Pairing a Minibinder with an Exposed Strand and Its Neighbouring Helix on Acylphosphatase

The target, an acylphosphatase from the Terrabacteria group, presented a site with two demands. The edge of a β-strand offered backbone groups that need hydrogen-bonding partners, while a helix beside it mixed greasy side chains with charged ones. A binder had to satisfy the strand, bury something nonpolar and still respect the charges. The minibinder studied here had 87 residues. All structures and all verdicts on binding below were computed; no experiment stands behind them.

Target sequence: MEAVHLLVSGTVQGVGYRAACRRAAESAGATGWVRNLDDGRVEAVVAGSREAVEAMVVWCHEGPRAAVVDRVEAAPLDAPPPGLADRFEVR

Starting binder sequence: MDERDLSPEERRRRLIERLRRIAKARARRNPLFRDVSDEEINRLADESGEELLRKFVVSPEYAERNPDMFLRIWLKLLEKEARRRRQ

Modelled complex:
């Protein structure tokens, strides 16, 4: 099981990014959450198999069609955070 | 050569250089690139590789342990640009 913390910059709020991120996570079999930050970025924690985490990092560079992703910052976590829900959450 | 003496950015750039041949080879076998010249594939790969270095921020250690992630992102950028140009 792996986990990654992600910060996504660009035109990523107000374009359906969080809902699309949840759908991608469900398809990849990843858990975690995604939220909008007050500074305009999207923040996520993604946990799952190595393959699921990789698929989600790759997806984040693209996002939904309306998004323009300028930058993805990824930092591996030592372990999945405690208290993650069974399903990927929009926060 | 000891990659530990290089800056984080230079270490990521060298990883991209090592993956270049693989990325171009995979692009040539992808149906989206069937009608794309080798020269255009080379140009797209170079441009998208520089874009990847600016857009994907990770520690050099994480990047070096996960070269397939870099390759997959790179190929997605190539595919996106090829689709745009075919329209």
């Amino acid at each position: 099981m792996e986990a990654v913390h992600l910060l996504v910059s660009g035109t990523v709020q107000g374009v359906g990014y969080r809902a699309a991120c949840r759908r991608a996570a469900e398809s990849a079999g990843a858990t975690g959450w995604v939220r909008n930050l007050d500074d305009g970025r999207v923040e996520a924690v993604v946990a799952g198999s190595r393959e699921a985490v990789e698929a989600m990092v790759v997806w984040c560079h693209e996002g939904p069609r309306a998004a323009v992703v300028d930058r993805v910052e990824a930092a591996p976590l030592d372990a999945p955070p405690p208290g993650l829900a069974d399903r990927f959450e929009v926060r | 050569m000891d990659e530990r003496d290089l800056s984080p950015e230079e270490r990521r750039r060298r990883l991209i250089e090592r993956l270049r041949r693989i990325a171009k080879a995979r692009a040539r076998r992808n149906p989206l690139f069937r009608d794309v010249s080798d020269e255009e594939i080379n140009r797209l790969a170079d441009e998208s590789g520089e874009e990847l270095l600016r857009k994907f921020v990770v520690s050099p250690e994480y990047a070096e342990r996960n070269p397939d992630m870099f390759l997959r992102i790179w190929l997605k950028l190539l595919e996106k640009e090829a689709r745009r140009r075919r329209q």

In the starting model, the binder's K55, F56 and V57 ran along the target strand from V69 to A74. K55 and V57 formed backbone hydrogen bonds with it, and F56 sat among the target's V57, H61, V72 and A74. The binder's Y62 lay against P76, while its last interface helix, from M69 to K76, covered the target helix around E54, V58 and H61. This was the first working design.

The first trial combined R54→L + Y62→R. The binder's R54 only grazed the target's R71, whereas Y62 rested on P76. Relative to the working design, the pair seemed to disfavor predicted complex formation strongly, and the working design stood. The model gave no reliable placement, so new contacts could not be read. One possible reason is that a charged side chain replaced an aromatic one beside nonpolar P76, though R54→L may have contributed.

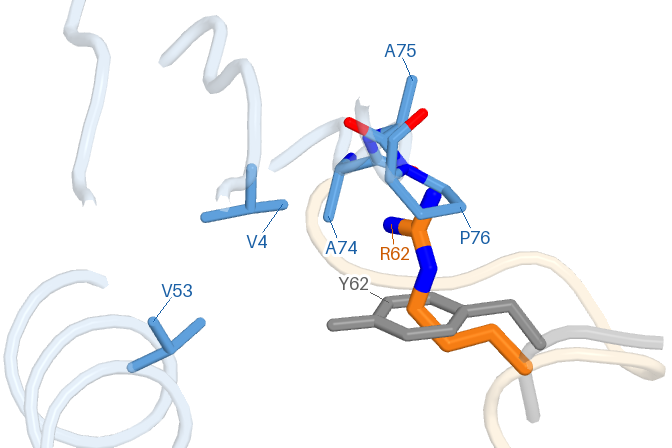
Close-up of the Y62→R swap laid onto the earlier design's pose, near target residues V4, V53, A74, A75 and P76, with the old side chain gray, the new one orange and the target blue. These views use one predicted model apiece and draw its polar contacts as dashes; the text goes by what most predictions agree on, which may be fewer bonds.

The second trial made one swap, F56→W, at the loop residue touching the target's V57, H61, V72 and A74. For F56→W, predicted binding to the target was far lower, and the swap was dropped. No dependable pose emerged. Tryptophan is also aromatic but larger, so the likeliest inference is that the space around F56 did not suit the extra bulk.

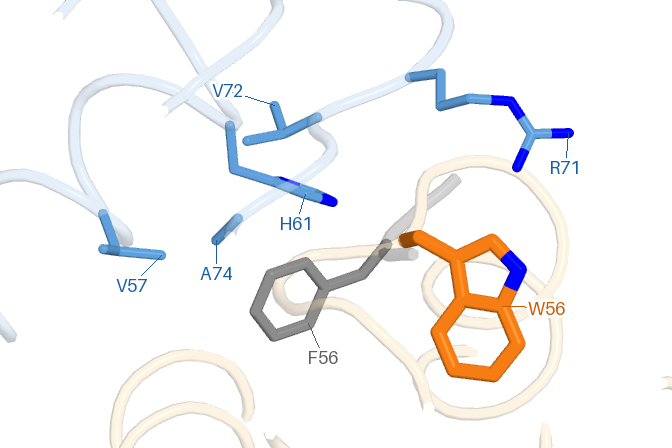
Close-up of the F56→W swap, with target residues V57, H61, R71, V72 and A74.

The third trial paired F56→T + Y62→F, altering the same loop phenylalanine and the tyrosine that lay against the target's P76. Predicted affinity for the double variant went down sharply, and neither swap was kept. Again the pose was too uncertain to yield contacts. Threonine is smaller and more polar than phenylalanine, which may have cost nonpolar contact, but the trial did not separate the two swaps.

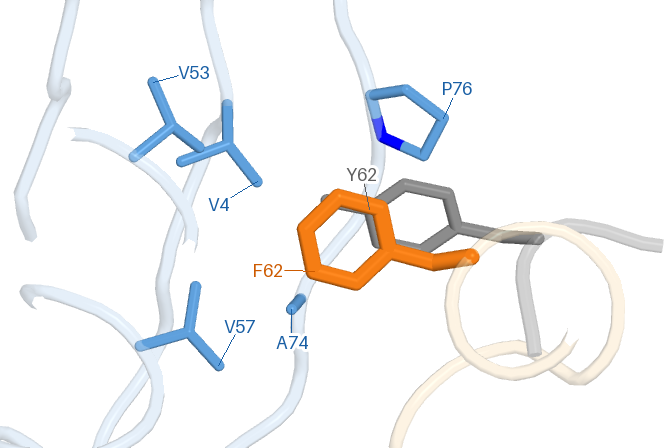
Close-up of the Y62→F swap, with target residues V4, V53, V57, A74 and P76.

The fourth trial tested S59→P alone, at a loop serine with no lasting contact to the target. When S59→P was introduced into the working design, predicted binding was improved, and P59 was carried forward. The proline now touched the target's A75 and P76, although the binder's F56 lost its contact with A74. A nonpolar ring meeting two nonpolar residues probably helped.

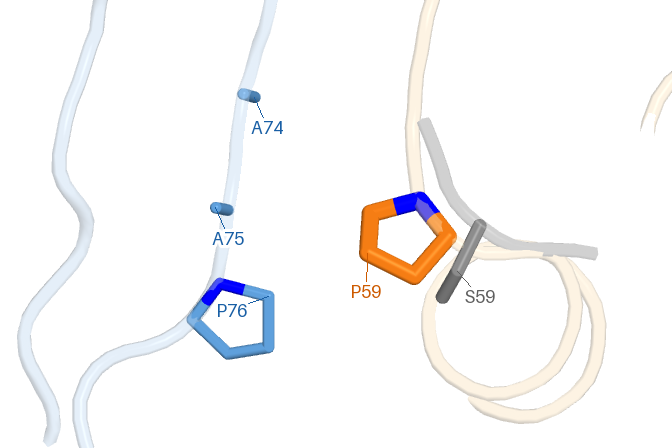
Close-up of the S59→P swap, with target residues A74, A75 and P76.

The fifth trial joined Y62→F + R72→G. Y62 still lay on the target's P76, and R72, on the last interface helix, lay on V58. The double variant was scored against the working design, and its predicted binding was judged much worse; both swaps were discarded. Without a trustworthy pose, the contacts could not explain the loss. Glycine removes the whole side chain at 72, one plausible source of trouble, but the effect of each swap remained unresolved.

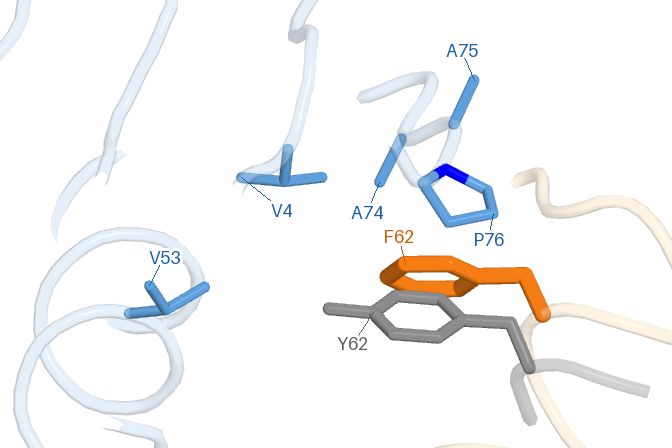
Close-up of the Y62→F swap, with target residues V4, V53, A74, A75 and P76.

The sixth trial combined I22→V + N66→H. The binder's I22 had no steady contact with the target, while N66 hydrogen-bonded to R50. Relative to the working design, the pair seemed to favor predicted complex formation, and both swaps were kept. V22 still made no contact. H66 lay against the target's R50 and E54 and hydrogen-bonded to E54, even as the binder's D68 came near that same acidic residue. The larger, polar histidine ring may have suited this charged corner, though the gain belonged to the pair.

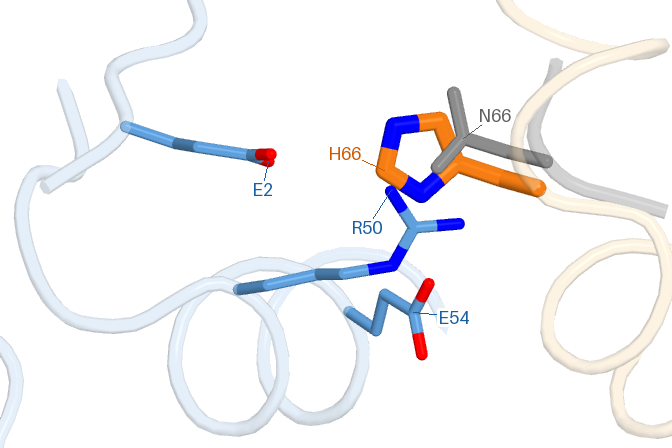
Close-up of the N66→H swap, with target residues E2, R50 and E54.

The seventh trial introduced L77→F + E81→R on the last interface helix, where neither original side chain had a steady target contact. For this pair, predicted binding was higher, and both swaps entered the working design. F77 now met the target's H61, R81 remained without contact, and the binder's V58 lost its touch on A74. The larger aromatic side chain could account for the new contact, but not with certainty for the gain.

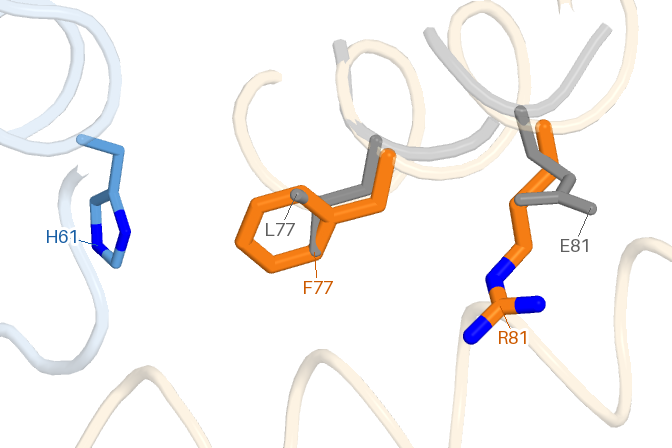
Close-up of the L77→F + E81→R swaps, with target residue H61.

The eighth trial paired F56→L + I73→A. F56 touched the target's V57, H61 and V72; I73 covered V58 and H61. Predicted affinity for the double variant went down by a large margin, so the working design was unchanged. No firm pose was available. Both replacements are smaller than the originals, and lost nonpolar contact is a reasonable suspicion, without showing which swap mattered more.

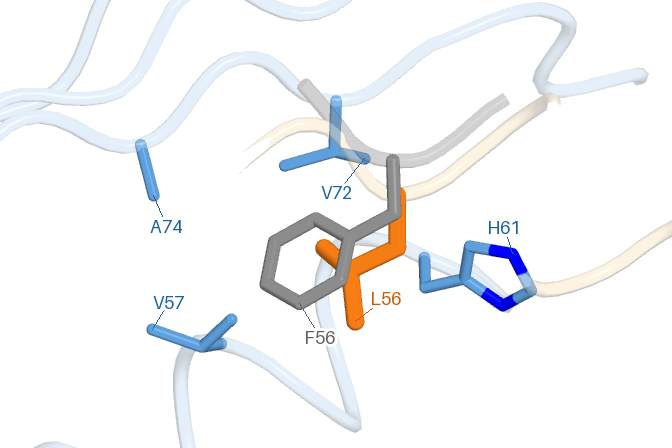
Close-up of the F56→L swap, with target residues V57, H61, V72 and A74.

The ninth trial made P59→T + H66→N. P59 lay on the target's P76, and H66 engaged R50 and E54. When the two were introduced into the working design, predicted binding was weakened, and P59 and H66 were retained. T59 had no steady contact. N66 regained a hydrogen bond to R50 but lost E54, while the binder's V58 regained A74. The more polar threonine may have suited P76 less well than proline, though either swap could have contributed.

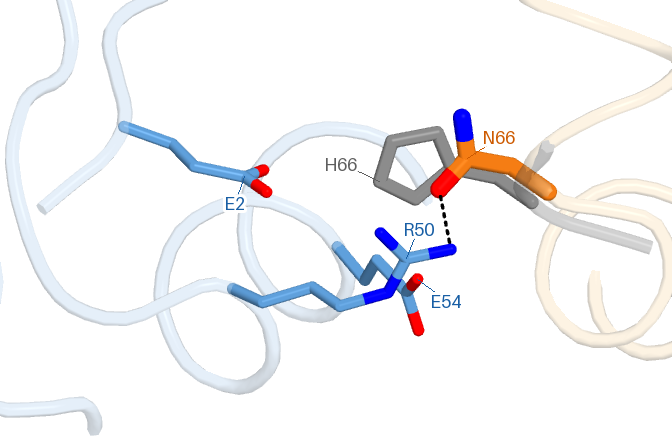
Close-up of the H66→N swap, with target residues E2, R50 and E54.

The tenth trial combined I73→L + F77→T. I73 touched the target's V58 and H61, and F77 touched H61. Scored against the working design, the double variant was judged worse in predicted binding and was not adopted. L73 kept both contacts, T77 had none, and the binder's V58 gained A74. Replacing a nonpolar side chain with a small polar one at 77 may have been the weaker step, but this remained an inference from a pair.

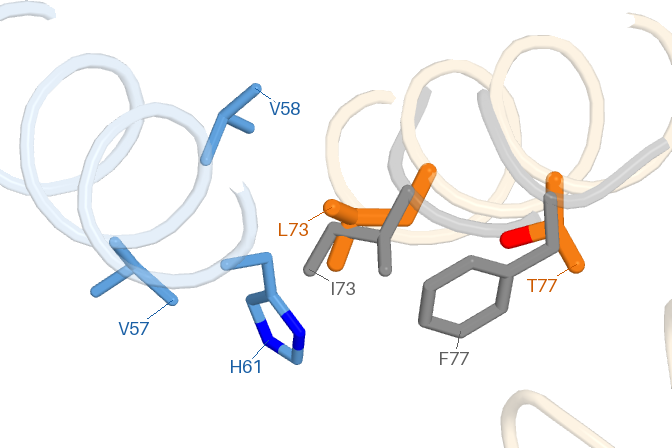
Close-up of the I73→L + F77→T swaps, with target residues V57, V58 and H61.

The eleventh trial revisited those positions with I73→V + F77→L. Relative to the working design, the pair seemed to leave predicted complex formation about unaffected, and I73 and F77 stayed. V73 still covered the target's V58 and H61, while L77 lost the contact with H61. Both new side chains were nonpolar, which may be why the change was tolerated.

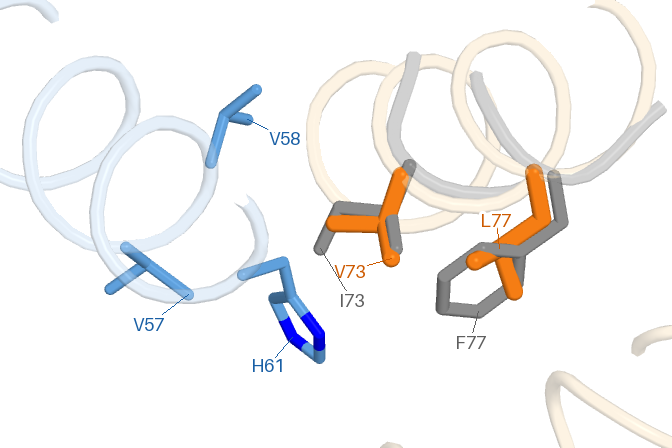
Close-up of the I73→V + F77→L swaps, with target residues V57, V58 and H61.

The twelfth trial removed two lysines, K55→L + K76→A. K55 lay against the target's D70 and shared backbone hydrogen bonding with V72; K76 lay on V58 and formed a salt bridge with E62. For this pair, predicted binding was far lower, and both lysines were retained. L55 kept its listed contacts, A76 lost both of its own, and the binder's V58 gained A74. Losing positive charge near acidic D70 and E62 probably hurt, though the share of each swap was unclear.

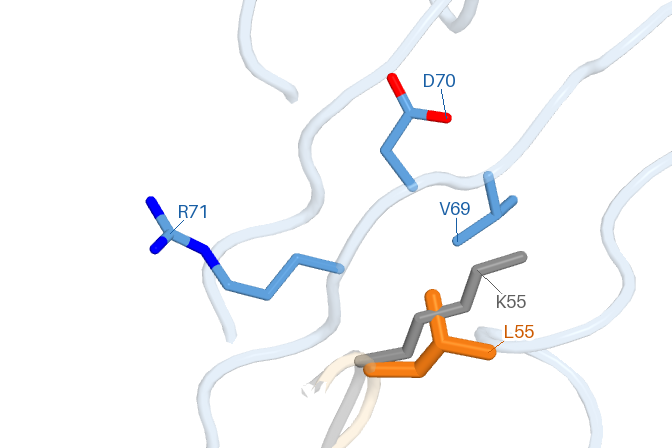
Close-up of the K55→L swap, with target residues V69, D70 and R71.

The thirteenth trial paired F56→Y + R72→Y. F56 touched the target's V57, H61 and V72, and R72 lay on V58. Predicted affinity for the double variant went down greatly, and it was set aside. Y56 kept V57 and H61 but lost V72; Y72 only brushed E54 and V58, while the binder's V58 gained A74. The hydroxyl that tyrosine adds at 56 may have been unwelcome among largely nonpolar neighbors.

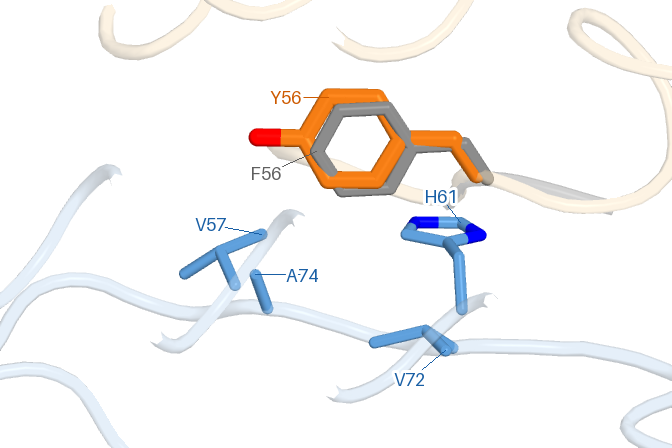
Close-up of the F56→Y swap, with target residues V57, H61, V72 and A74.

The fourteenth trial made N42→D + R72→E. N42 had no steady target contact, and R72 lay on the target's V58. When the pair was introduced into the working design, predicted binding was left essentially unchanged, and the original residues stayed. D42 made no contact, and E72 still lay on V58. Since valine carries no charge, reversing the charge at 72 may have mattered little there.

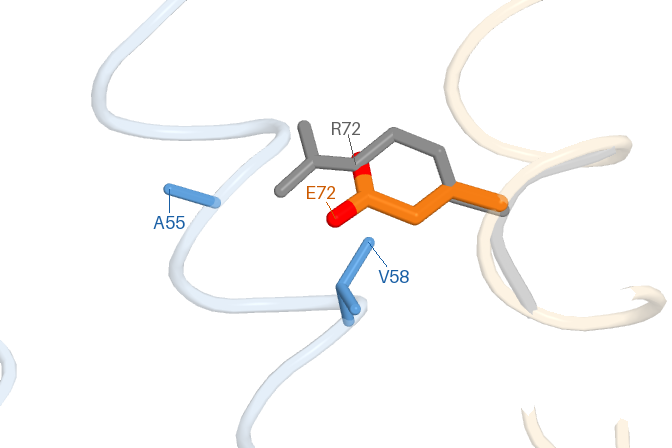
Close-up of the R72→E swap, with target residues A55 and V58.

The fifteenth trial combined V57→Y + R72→M. The binder's V57 touched the target's R71 and E73 and had backbone hydrogen bonds with V72 and A74; R72 again lay on V58. The double variant was scored against the working design, and its predicted binding was judged worse, so it was not kept. Y57 and M72 preserved all these contacts, and the binder's V58 even gained A74. The contacts therefore did not explain the loss.

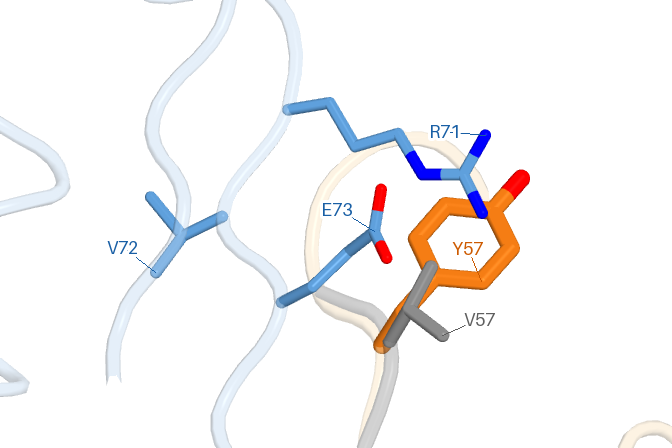
Close-up of the V57→Y swap, with target residues R71, V72 and E73.

The sixteenth trial changed D68→E + F70→V, two helix residues without steady target contacts. Relative to the working design, the pair seemed to favor predicted complex formation, and both swaps were carried forward. Neither E68 nor V70 gained a steady contact, so the interface offered no explanation; an effect within the binder itself is possible but unproven.

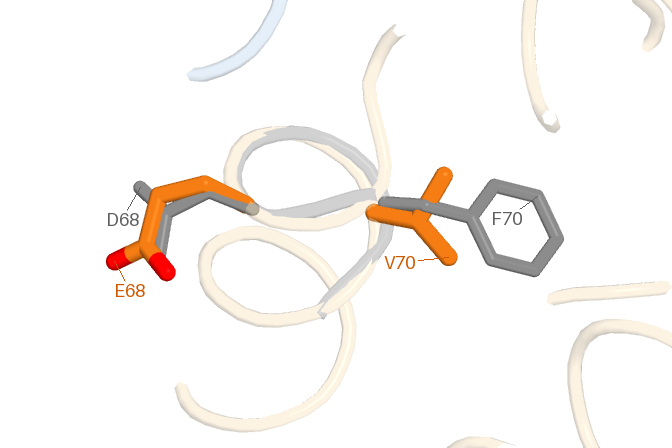
Close-up of the D68→E + F70→V swaps, with no target residue close enough to be drawn.

The seventeenth trial returned to Y62→F + R72→G in this altered background. Y62 now touched the target's V4 as well as P76, and R72 lay on V58. For the pair, predicted binding was about steady, and the working design was left as it was. F62 kept both contacts, G72 only skimmed V58, and F56 gained A74. Phenylalanine retains the aromatic ring, so the tyrosine hydroxyl was perhaps dispensable here. Why the same pair had fared so badly earlier was not clear from the contacts.

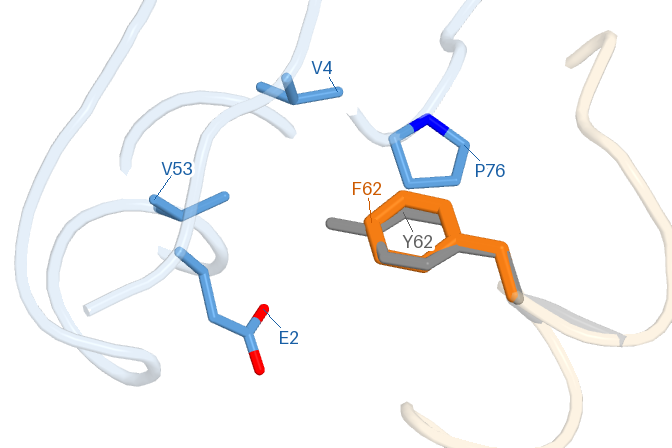
Close-up of the Y62→F swap, with target residues E2, V4, V53 and P76.

The eighteenth trial joined F56→T + R72→G. F56 touched the target's V57 and H61, and R72 lay on V58. Predicted affinity for the double variant went down sharply, and F56 and R72 were retained. T56 hydrogen-bonded to H61 but lost V57; G72 barely met V58, and H66 lost its packing against E54. Because R72→G had just been tolerated alongside Y62→F, suspicion fell on F56→T: one polar bond probably did not repay the lost aromatic surface.

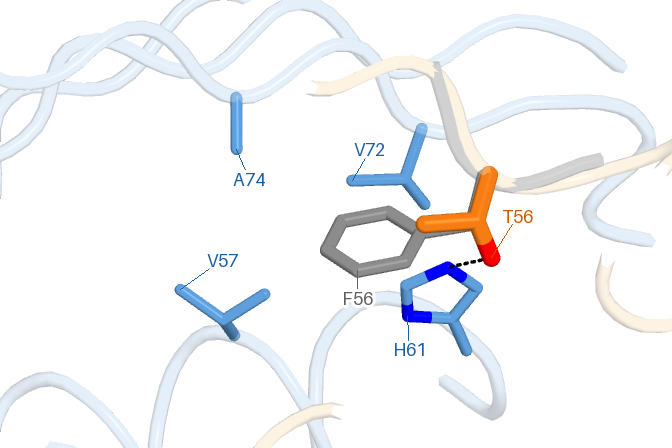
Close-up of the F56→T swap, with target residues V57, H61, V72 and A74.

The nineteenth trial combined Y62→K + R65→F. Y62 touched the target's V4 and P76, while the backbone of R65 hydrogen-bonded to R50. When both were introduced into the working design, predicted binding was severely weakened, and neither was adopted. K62 kept only P76; F65 touched A74 and P76 in place of the bond to R50. P59 shifted from P76 to A75, and H66 lost its hydrogen bond to E54. Exchanging an aromatic ring for a charged chain beside V4 and P76 may have contributed, but so may the change at 65.

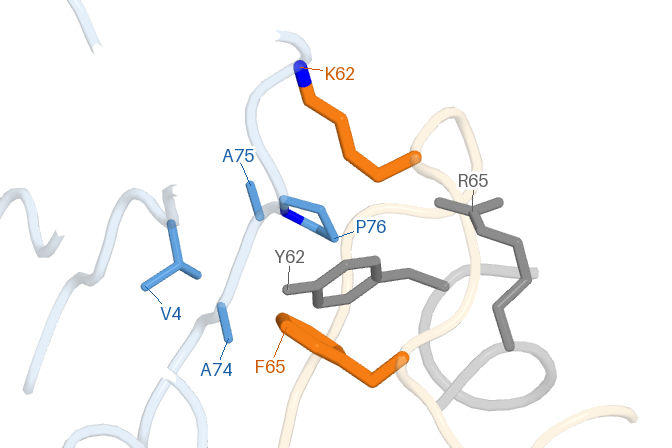
Close-up of the Y62→K + R65→F swaps, with the old binder laid onto the new pose near target residues V4, A74, A75 and P76.

The working design left after the sixteenth trial was therefore the overall best, with predicted binding far better than that of the start. It carried I22→V, S59→P, N66→H, D68→E, F70→V, L77→F and E81→R.

Final binder sequence: MDERDLSPEERRRRLIERLRRVAKARARRNPLFRDVSDEEINRLADESGEELLRKFVVPPEYAERHPEMVLRIWLKFLEKRARRRRQ

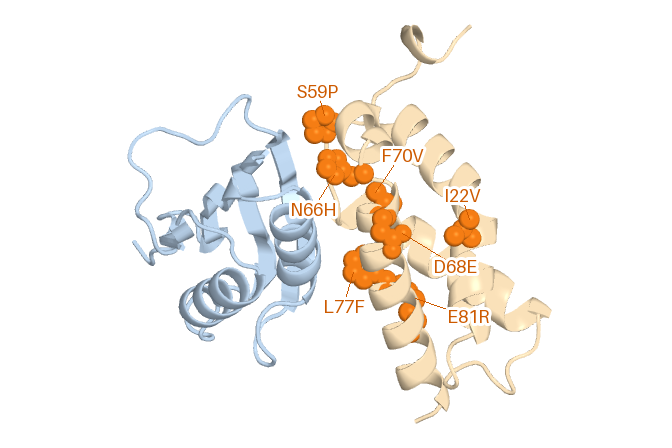
The whole final complex, with the target pale blue, the binder pale orange and the side chains that differ from the start shown as orange spheres.

Taken together, the predictions favored a binder that pairs its backbone with the target strand at 55 and 57 and places phenylalanine at 56, near the target's V57 and H61. Tryptophan alone was much worse there, and leucine, threonine and tyrosine all appeared in much worse combinations. Position 62 seemed to want an aromatic ring against V4 and P76: the variants with arginine or lysine fared badly, while phenylalanine gave mixed results that depended on background and partner swaps. Proline at 59 had the clearest support, having improved the prediction alone.

At 66, histidine near R50 and E54 was favored over asparagine, though only in paired trials. Lysines at 55 and 76 were best kept near D70 and E62, with their separate contributions unknown. Position 73 suited a nonpolar side chain; valine was tolerated, while alanine appeared in a much worse pair. Position 77 accepted phenylalanine or leucine, with threonine doubtful. Position 72 was more forgiving, as glutamate and glycine each appeared in a pair that held level. The predictions thus advised against disturbing F56, placing charge at 62 or stripping the lysines, and they left the benefit of the swaps at 68 and 70 unexplained.